User: The target is a gamma-glutamylcyclotransferase family protein from Pectinidae.

Target sequence: MSNSMFKVFVYGTLKRGQPNNKMMEGIFDGEVTYMGRGLTGKAYPLVISAAKWNLPCMLSVEGTGKKIHGEVFEVDQEMLGFLDLFEGHPDFYKRSQIIVQLTEDHDGRKLDPPGIHTCWCYFFLHYDRSYLTLPFLDNYNSWGPHGQMYDEEEREDNSKEAGKTKDGPR

Starting binder: MLTKKKIEYKEAVKELAPEMFALIKKESRRIAKEEGTDNAPAIYHDMGVAFLNWLAGEVLKFREENK

Computed backbone of the complex, before any changes:
Amino acid sequence: MSNSMFKVFVYGTLKRGQPNNKMMEGIFDGEVTYMGRGLTGKAYPLVISAAKWNLPCMLSVEGTGKKIHGEVFEVDQEMLGFLDLFEGHPDFYKRSQIIVQLTEDHDGRKLDPPGIHTCWCYFFLHYDRSYLTLPFLDNYNSWGPHGQMYDEEEREDNSKEAGKTKDGPR
Amino acid sequence: MLTKKKIEYKEAVKELAPEMFALIKKESRRIAKEEGTDNAPAIYHDMGVAFLNWLAGEVLKFREENK
Repeated sequence: MSNSMFKVFVYGTLKRGQPNNKMMEGIFDGEVTYMGRGLTGKAYPLVISAAKWNLPCMLSVEGTGKKIHGEVFEVDQEMLGFLDLFEGHPDFYKRSQIIVQLTEDHDGRKLDPPGIHTCWCYFFLHYDRSYLTLPFLDNYNSWGPHGQMYDEEEREDNSKEAGKTKDGPR
Repeated sequence: MLTKKKIEYKEAVKELAPEMFALIKKESRRIAKEEGTDNAPAIYHDMGVAFLNWLAGEVLKFREENK
């Protein structure tokens, strides 16, 4: 097709079942299609920010940390533009292309061998070097064992109820 | 027609989005300075998330009230 589509690897709050996934469901008029789950081809640090809101931050230090589990979405130019705005690109988060090994398709079927894709990924750009002393994660879950839930209290009135049905299987 | 007019207004509003996020970015830097932190990007991200989540919530409330 002549419509340009871009692959975006998300690793944090934009993942399905995470606090901001609704941004990937068409609040904006751009095209968004879930492709599946994958793993980064190289290691990167994934840390939880010590800031008030406990944001997941992938750092652009290739070869350090772990290979990161995440999700791949296909988006059009309009949605990519929205994601750029949402992430404060290029001066807050900066997207760069990375290799992702897609291990599951959109239906959750395992892919063996994995599909190899080049994806855009939003890296946290300017960080204090102390970020590199934080625990390195290989997967983000806002309610995970890191004990630093994403701080969205005004939106979390329904999180207890929402977290027990459609978010179960991962 | 009315449908074409609504499409024109939607596009005009989308053209304002960069300016709206620029205001959020400017405010995030002011708040970071006020709090004595260099963490404007985290504040910006949370402000953007909070804004869009609030707006999405208002849309859902509106749809429910106007079924």

Model: All structures and outcomes here come from computational prediction rather than laboratory measurement.

User: Does the binder with Asn39Lys, Ala40Gly and Leu52Val retain less affinity than the starting sequence?

Model: Yes, it is predicted to retain less, and no reliable pose emerges. In the parent sequence, loop residue Asn39 only grazes the target, while helix 2's Ala40 rests on target Phe92 and Leu52 on target Met23, Phe82 and Phe86. Shortening both may weaken hydrophobic packing.

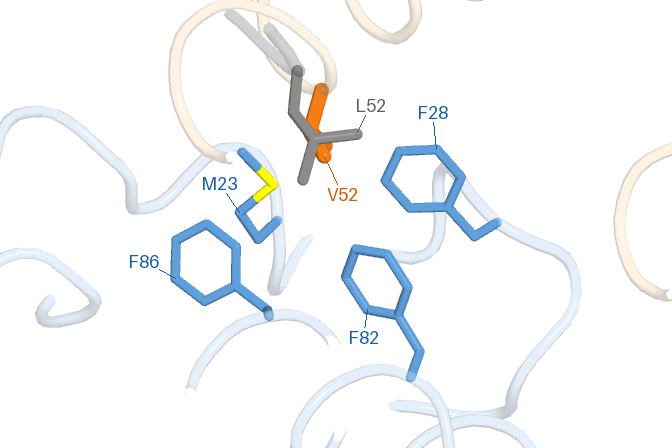
Leu52Val beside target Met23, Phe28, Phe82 and Phe86, with the old side chain gray, the new orange and target residues blue. In every panel, a dashed line is a polar contact in that particular model; the text follows the consensus of the predictions, so the two can differ.

User: Pro18Ile would impair recognition of the target. True?

Model: Not true; predicted recognition improves greatly, making this the parent sequence. Isoleucine touches target Leu85 less than proline does, but binder Val13, Ala56 and Arg63 gain contacts with the target's Gly26–Phe28 loop. Removing proline may let helix 1 settle more favorably.

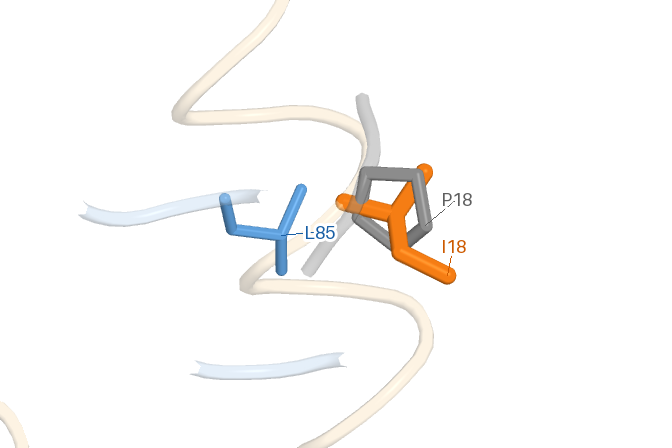
Pro18Ile beside target Leu85.

User: Is the design with Lys10Arg, Asp38Tyr and Leu55Lys worse at binding than the parent sequence?

Model: Yes, it is predicted to be far worse, with no dependable pose. In the parent, Lys10 meets target Asp29, Asp38 skims target Tyr131, and Leu55 lies against target Phe28. Putting charge against that aromatic ring is a plausible cause, though not an isolated one.

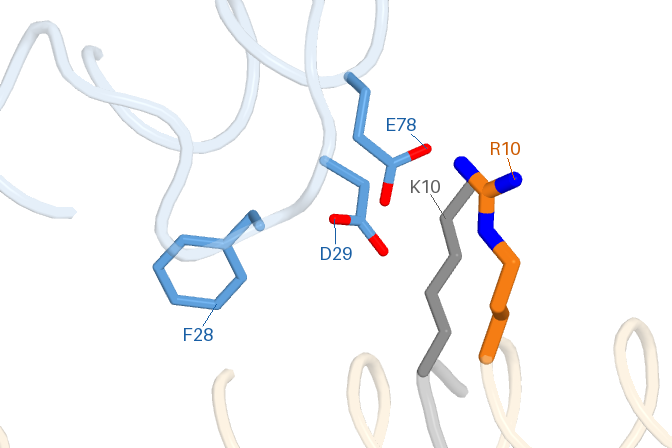
Lys10Arg overlaid on the parent's pose, near target Phe28, Asp29 and Glu78.

User: Would Asp38Met, Tyr44Met and Val59Trp together bind better or worse?

Model: Much worse, by prediction. Met44 keeps tyrosine's packing on target Gly88 and Phe92 but loses its hydrogen bond to the target's Leu85 backbone, which may matter. Met38 and Trp59 make only glancing contacts.

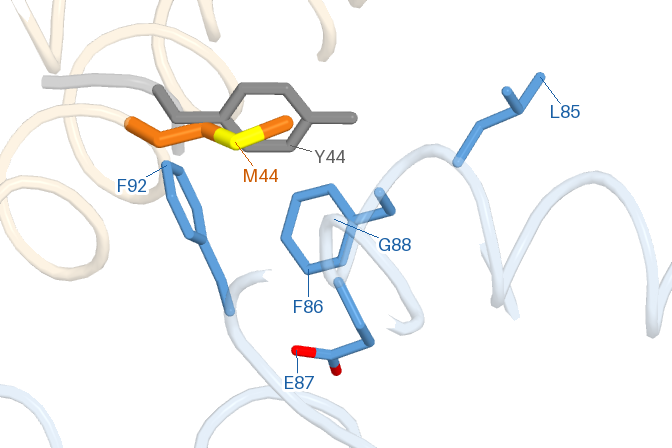
Tyr44Met beside target Leu85, Gly88 and Phe92.

User: Does the Arg29Asp design retain less affinity?

Model: No, predicted affinity is about the same, so the parent stays. This helix 1 position loses its salt bridge to target Asp91 and just brushes target Phe92, suggesting the bridge is dispensable.

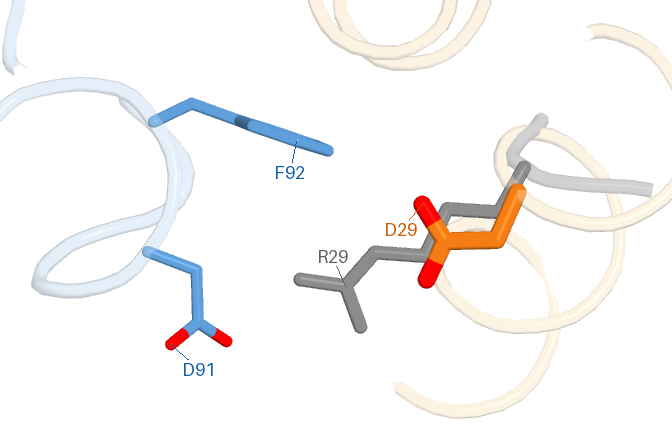
Arg29Asp beside target Asp91 and Phe92.

User: Lys10Arg with Arg63Lys would impair recognition. True?

Model: Not true; modelled recognition improves, and both substitutions are carried forward. Arg10 meets target Asp29 as lysine did. Lys63 keeps the salt bridge to that aspartate but loses a hydrogen bond to the target's Gly26 backbone. These contacts do not explain the gain.

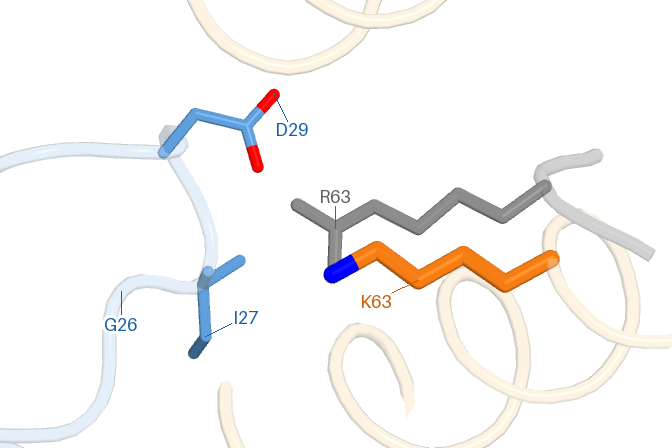
Arg63Lys beside target Gly26, Ile27 and Asp29.

User: Is the design with His45Lys and Asp46Glu worse at binding?

Model: No, it is predicted to be roughly equivalent, and the parent stays. In helix 2, Lys45 still lies against target Leu55 and Phe86, trading histidine's hydrogen bond to target Tyr150 for a salt bridge to target Glu87. Glu46 keeps the packing on target Trp53 without the hydrogen bond. Gains and losses may cancel.

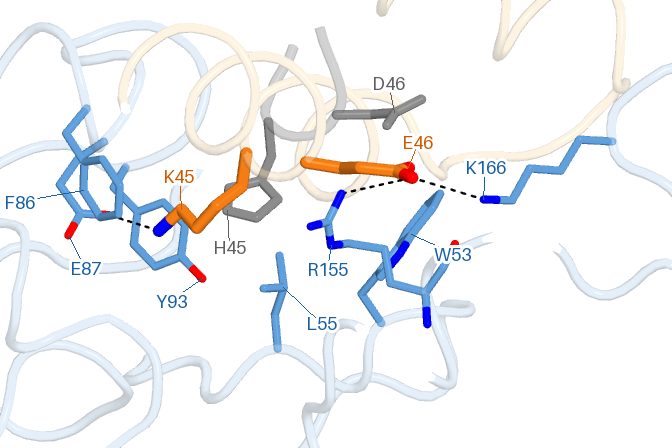
His45Lys and Asp46Glu near target Trp53, Leu55, Phe86 and Glu87.

User: Would His45Asp bind better or worse?

Model: Worse, according to the prediction. Aspartate keeps the contact with target Leu55 but loses target Phe86 and Tyr150. A short, acidic side chain probably suits this aromatic site near target Glu87 less well than histidine or lysine.

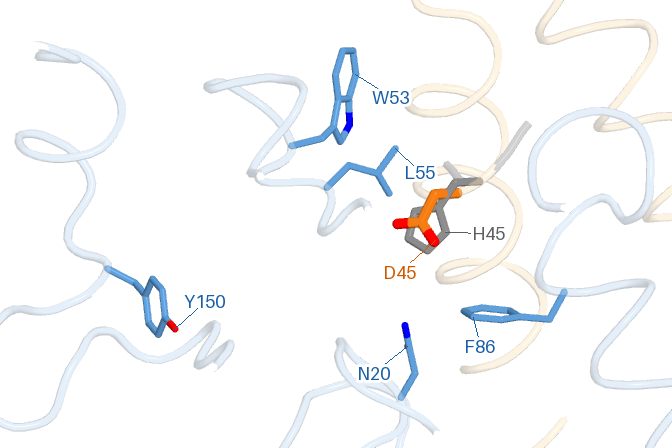
His45Asp near target Leu55, Phe86 and Tyr150.

User: Does the design with Phe21Tyr, Asp46Ala and Leu52Asp retain less affinity?

Model: Yes, far less is predicted. Tyr21 adds target Phe86 to its contact with target Leu85, while Ala46 loses the hydrogen bond to target Trp53. Asp52 loses target Phe82 and sets a charge against target Met23 and Phe86, which is probably the main cost.

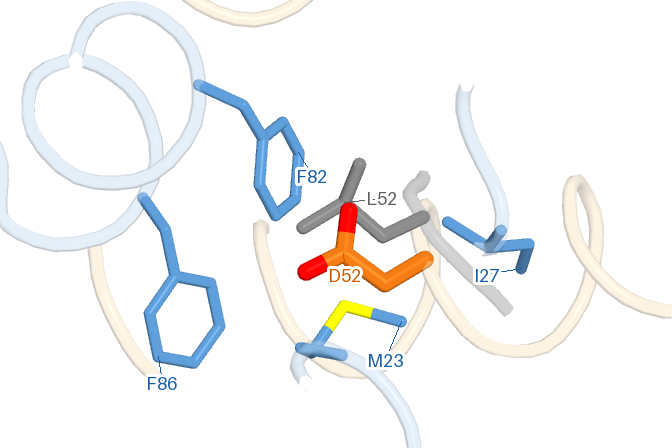
Leu52Asp beside target Met23, Phe82 and Phe86.

User: Ile18Glu, Arg29Ala and Tyr44Gln would impair recognition. True?

Model: True; predicted recognition drops sharply, and the pose is uncertain. The substitutions replace a light contact with target Leu85, the bridge to target Asp91, and the ring against target Gly88 and Phe92. Since the bridge seems dispensable, positions 18 and 44 are likelier causes.

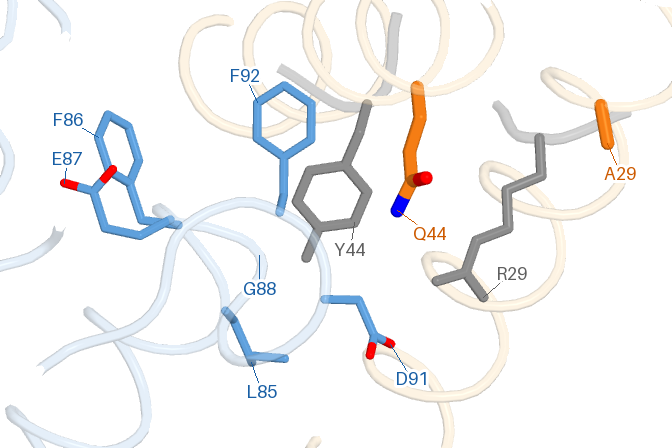
Tyr44Gln and Arg29Ala near target Leu85, Gly88, Asp91 and Phe92.

User: Is the Ala17Lys design worse at binding?

Model: Yes, the prediction is far worse. In helix 1, alanine's packing on target Phe28 gives way to a salt bridge with target Asp29, while binder Arg10 and Val13 lose their packing on that loop. In this sequence, lysine may disturb the local fit.

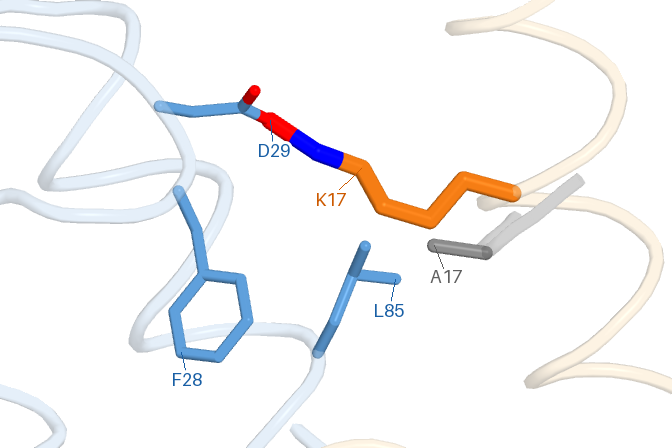
Ala17Lys near target Phe28, Asp29 and Leu85.

User: Would Arg10Tyr, Lys14Tyr and Tyr44Asn bind better or worse?

Model: Far worse, as modelled. Tyr10 adds packing on target Phe28, and Tyr14 exchanges a salt bridge to target Glu78 for packing on target Phe82. Asn44 keeps target Phe92 but loses target Gly88 and the backbone hydrogen bond, again suggesting that tyrosine matters there.

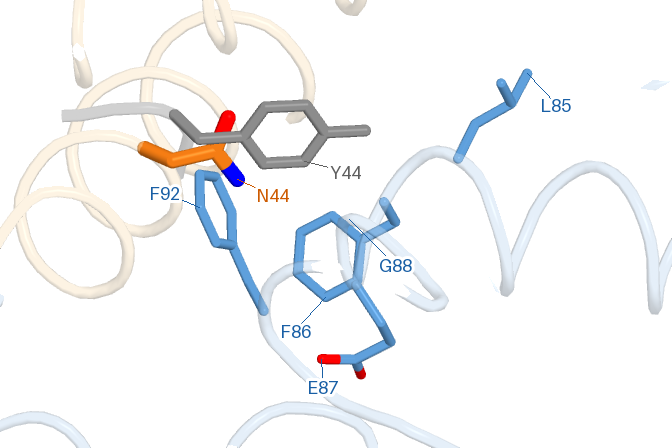
Tyr44Asn beside target Leu85, Gly88 and Phe92.

User: Does the design with Lys14Leu, Arg29Lys and Val49Ala retain less affinity?

Model: No, about the same is predicted, and the parent stays. The salt bridges to target Glu78 and Asp91 disappear, and Ala49 hardly reaches target Phe86, which valine rests on. New packing by Lys29 on target Phe92 and binder Phe21 on target Phe86 may compensate.

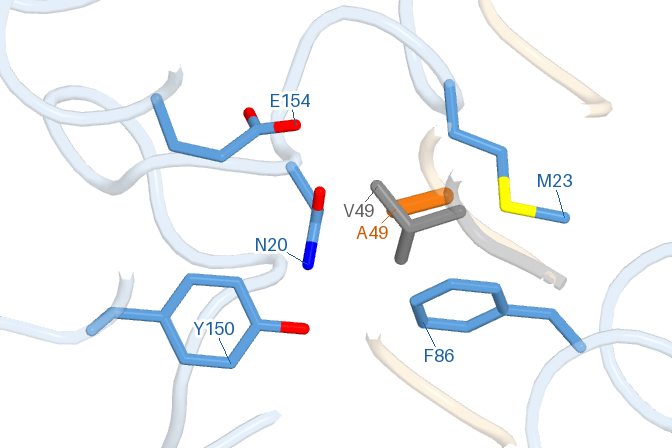
Val49Ala near target Asn20, Phe86 and Tyr150.

User: Arg10Glu with Val49Ile would impair recognition. True?

Model: True; a large loss is predicted. Glu10 brings a negative charge close to target Asp29, probably repelling it. Ile49 still touches target Phe86, but binder His45 and Asp46 lose their hydrogen bonds to target Tyr150 and Trp53, so either substitution could contribute.

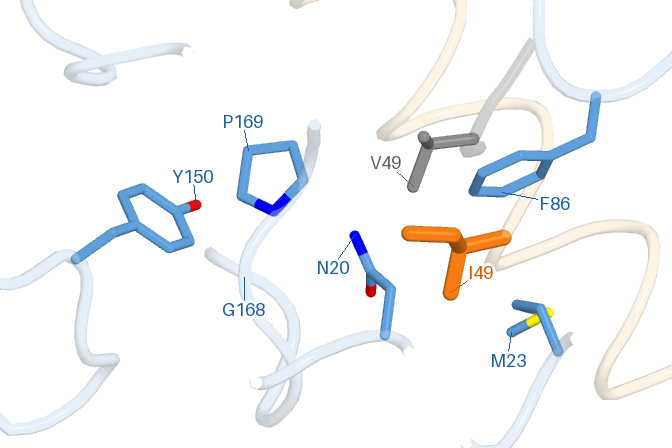
Val49Ile near target Met23, Phe86 and Tyr150.

User: Is the design with Ala17Gly, Ala40Ile and Asp46Trp worse at binding?

Model: Yes, it is expected to be much worse. Gly17 loses target Phe28 and may destabilize helix 1, while Ile40 stays on target Phe92. Trp46 lies against target Trp53 and Tyr150 but forfeits aspartate's hydrogen bond. Their individual effects are unresolved.

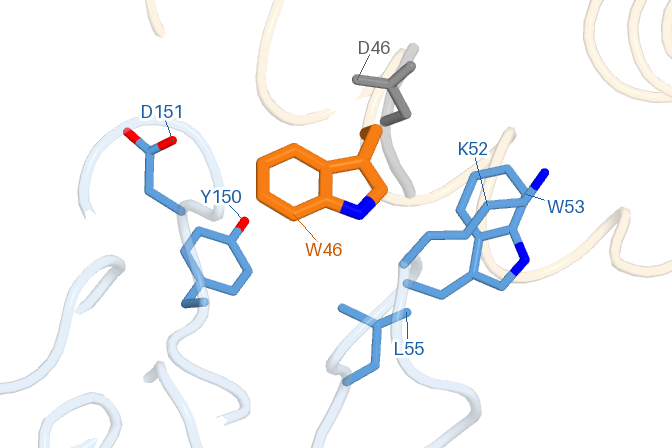
Asp46Trp beside target Trp53 and Tyr150.

User: Would Lys25Arg, Val49Met and Asn53Asp bind better or worse?

Model: Worse, by prediction. Arg25 preserves lysine's contacts with target Asp91 and Phe92, Met49 reaches beyond target Phe86 to Asn20 and Lys22, and Asp53 gains a salt bridge to that lysine. Lost packing by binder Val13 and Ala17 on target Phe28 is a doubtful explanation, since the Val49Ala-containing design tolerates it.

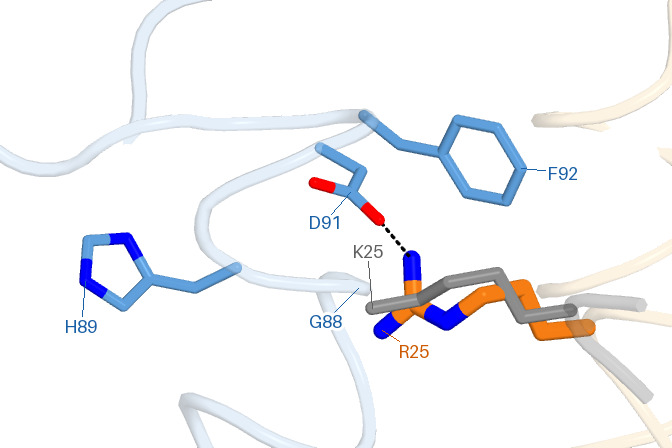
Lys25Arg beside target Asp91 and Phe92.

User: Does the design with Ala17Lys, Arg29Tyr and Asp38Asn retain less affinity?

Model: No, it is predicted to hold more, and becomes the parent sequence. Tyr29 replaces the salt bridge with a hydrogen bond to target Asp91 and packs on target Phe92. Lys17 only skims target Phe28, which binder Leu52 and Val59 now contact, and position 38 still has no lasting contact. Tyr29 plausibly helps, but nothing isolates it. Ala17Lys is unfavorable alone, so its effect appears to depend on context.

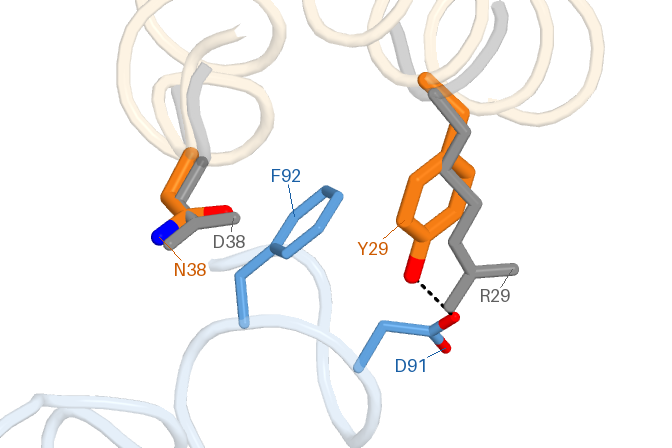
Arg29Tyr and Asp38Asn, with target Asp91 and Phe92.

User: Which design is best overall, and what does this target want?

Model: The best carries Lys10Arg, Ala17Lys, Pro18Ile, Arg29Tyr, Asp38Asn and Arg63Lys, and is predicted to bind far better than the start, with a confidently modelled interface.

Final binder: MLTKKKIEYREAVKELKIEMFALIKKESYRIAKEEGTNNAPAIYHDMGVAFLNWLAGEVLKFKEENK

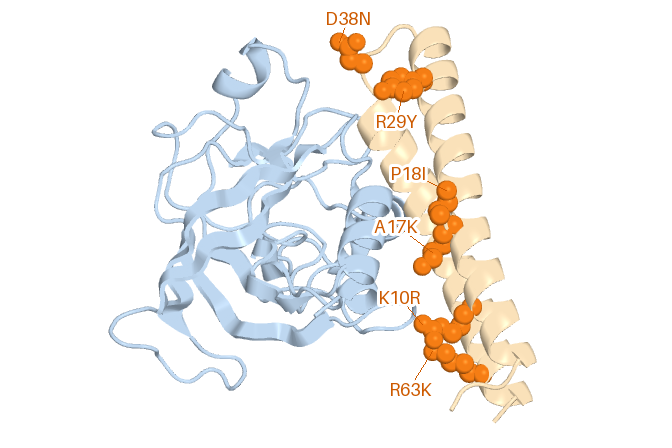
The final complex, with the target pale blue, the binder pale orange and substituted side chains as orange spheres.

The predictions favor a hydrophobic face on helix 2: Leu52 against target Met23, Phe28, Phe82 and Phe86, with binder Leu55, Ala56 and Val59 covering target Phe28. They favor Tyr44, which both packs and bonds to the target's Leu85 backbone, and histidine, or perhaps lysine, at position 45. On helix 1, they favor isoleucine over proline at 18, a positive charge at 10 facing target Asp29, and Lys25 and Tyr29 against target Asp91 and Phe92.

They disfavor aspartate at 45 and, with less certainty because those substitutions come in groups, charge at 52 or 55, an acid at 10, and replacing Tyr44. An added salt bridge does not by itself promise better predicted binding.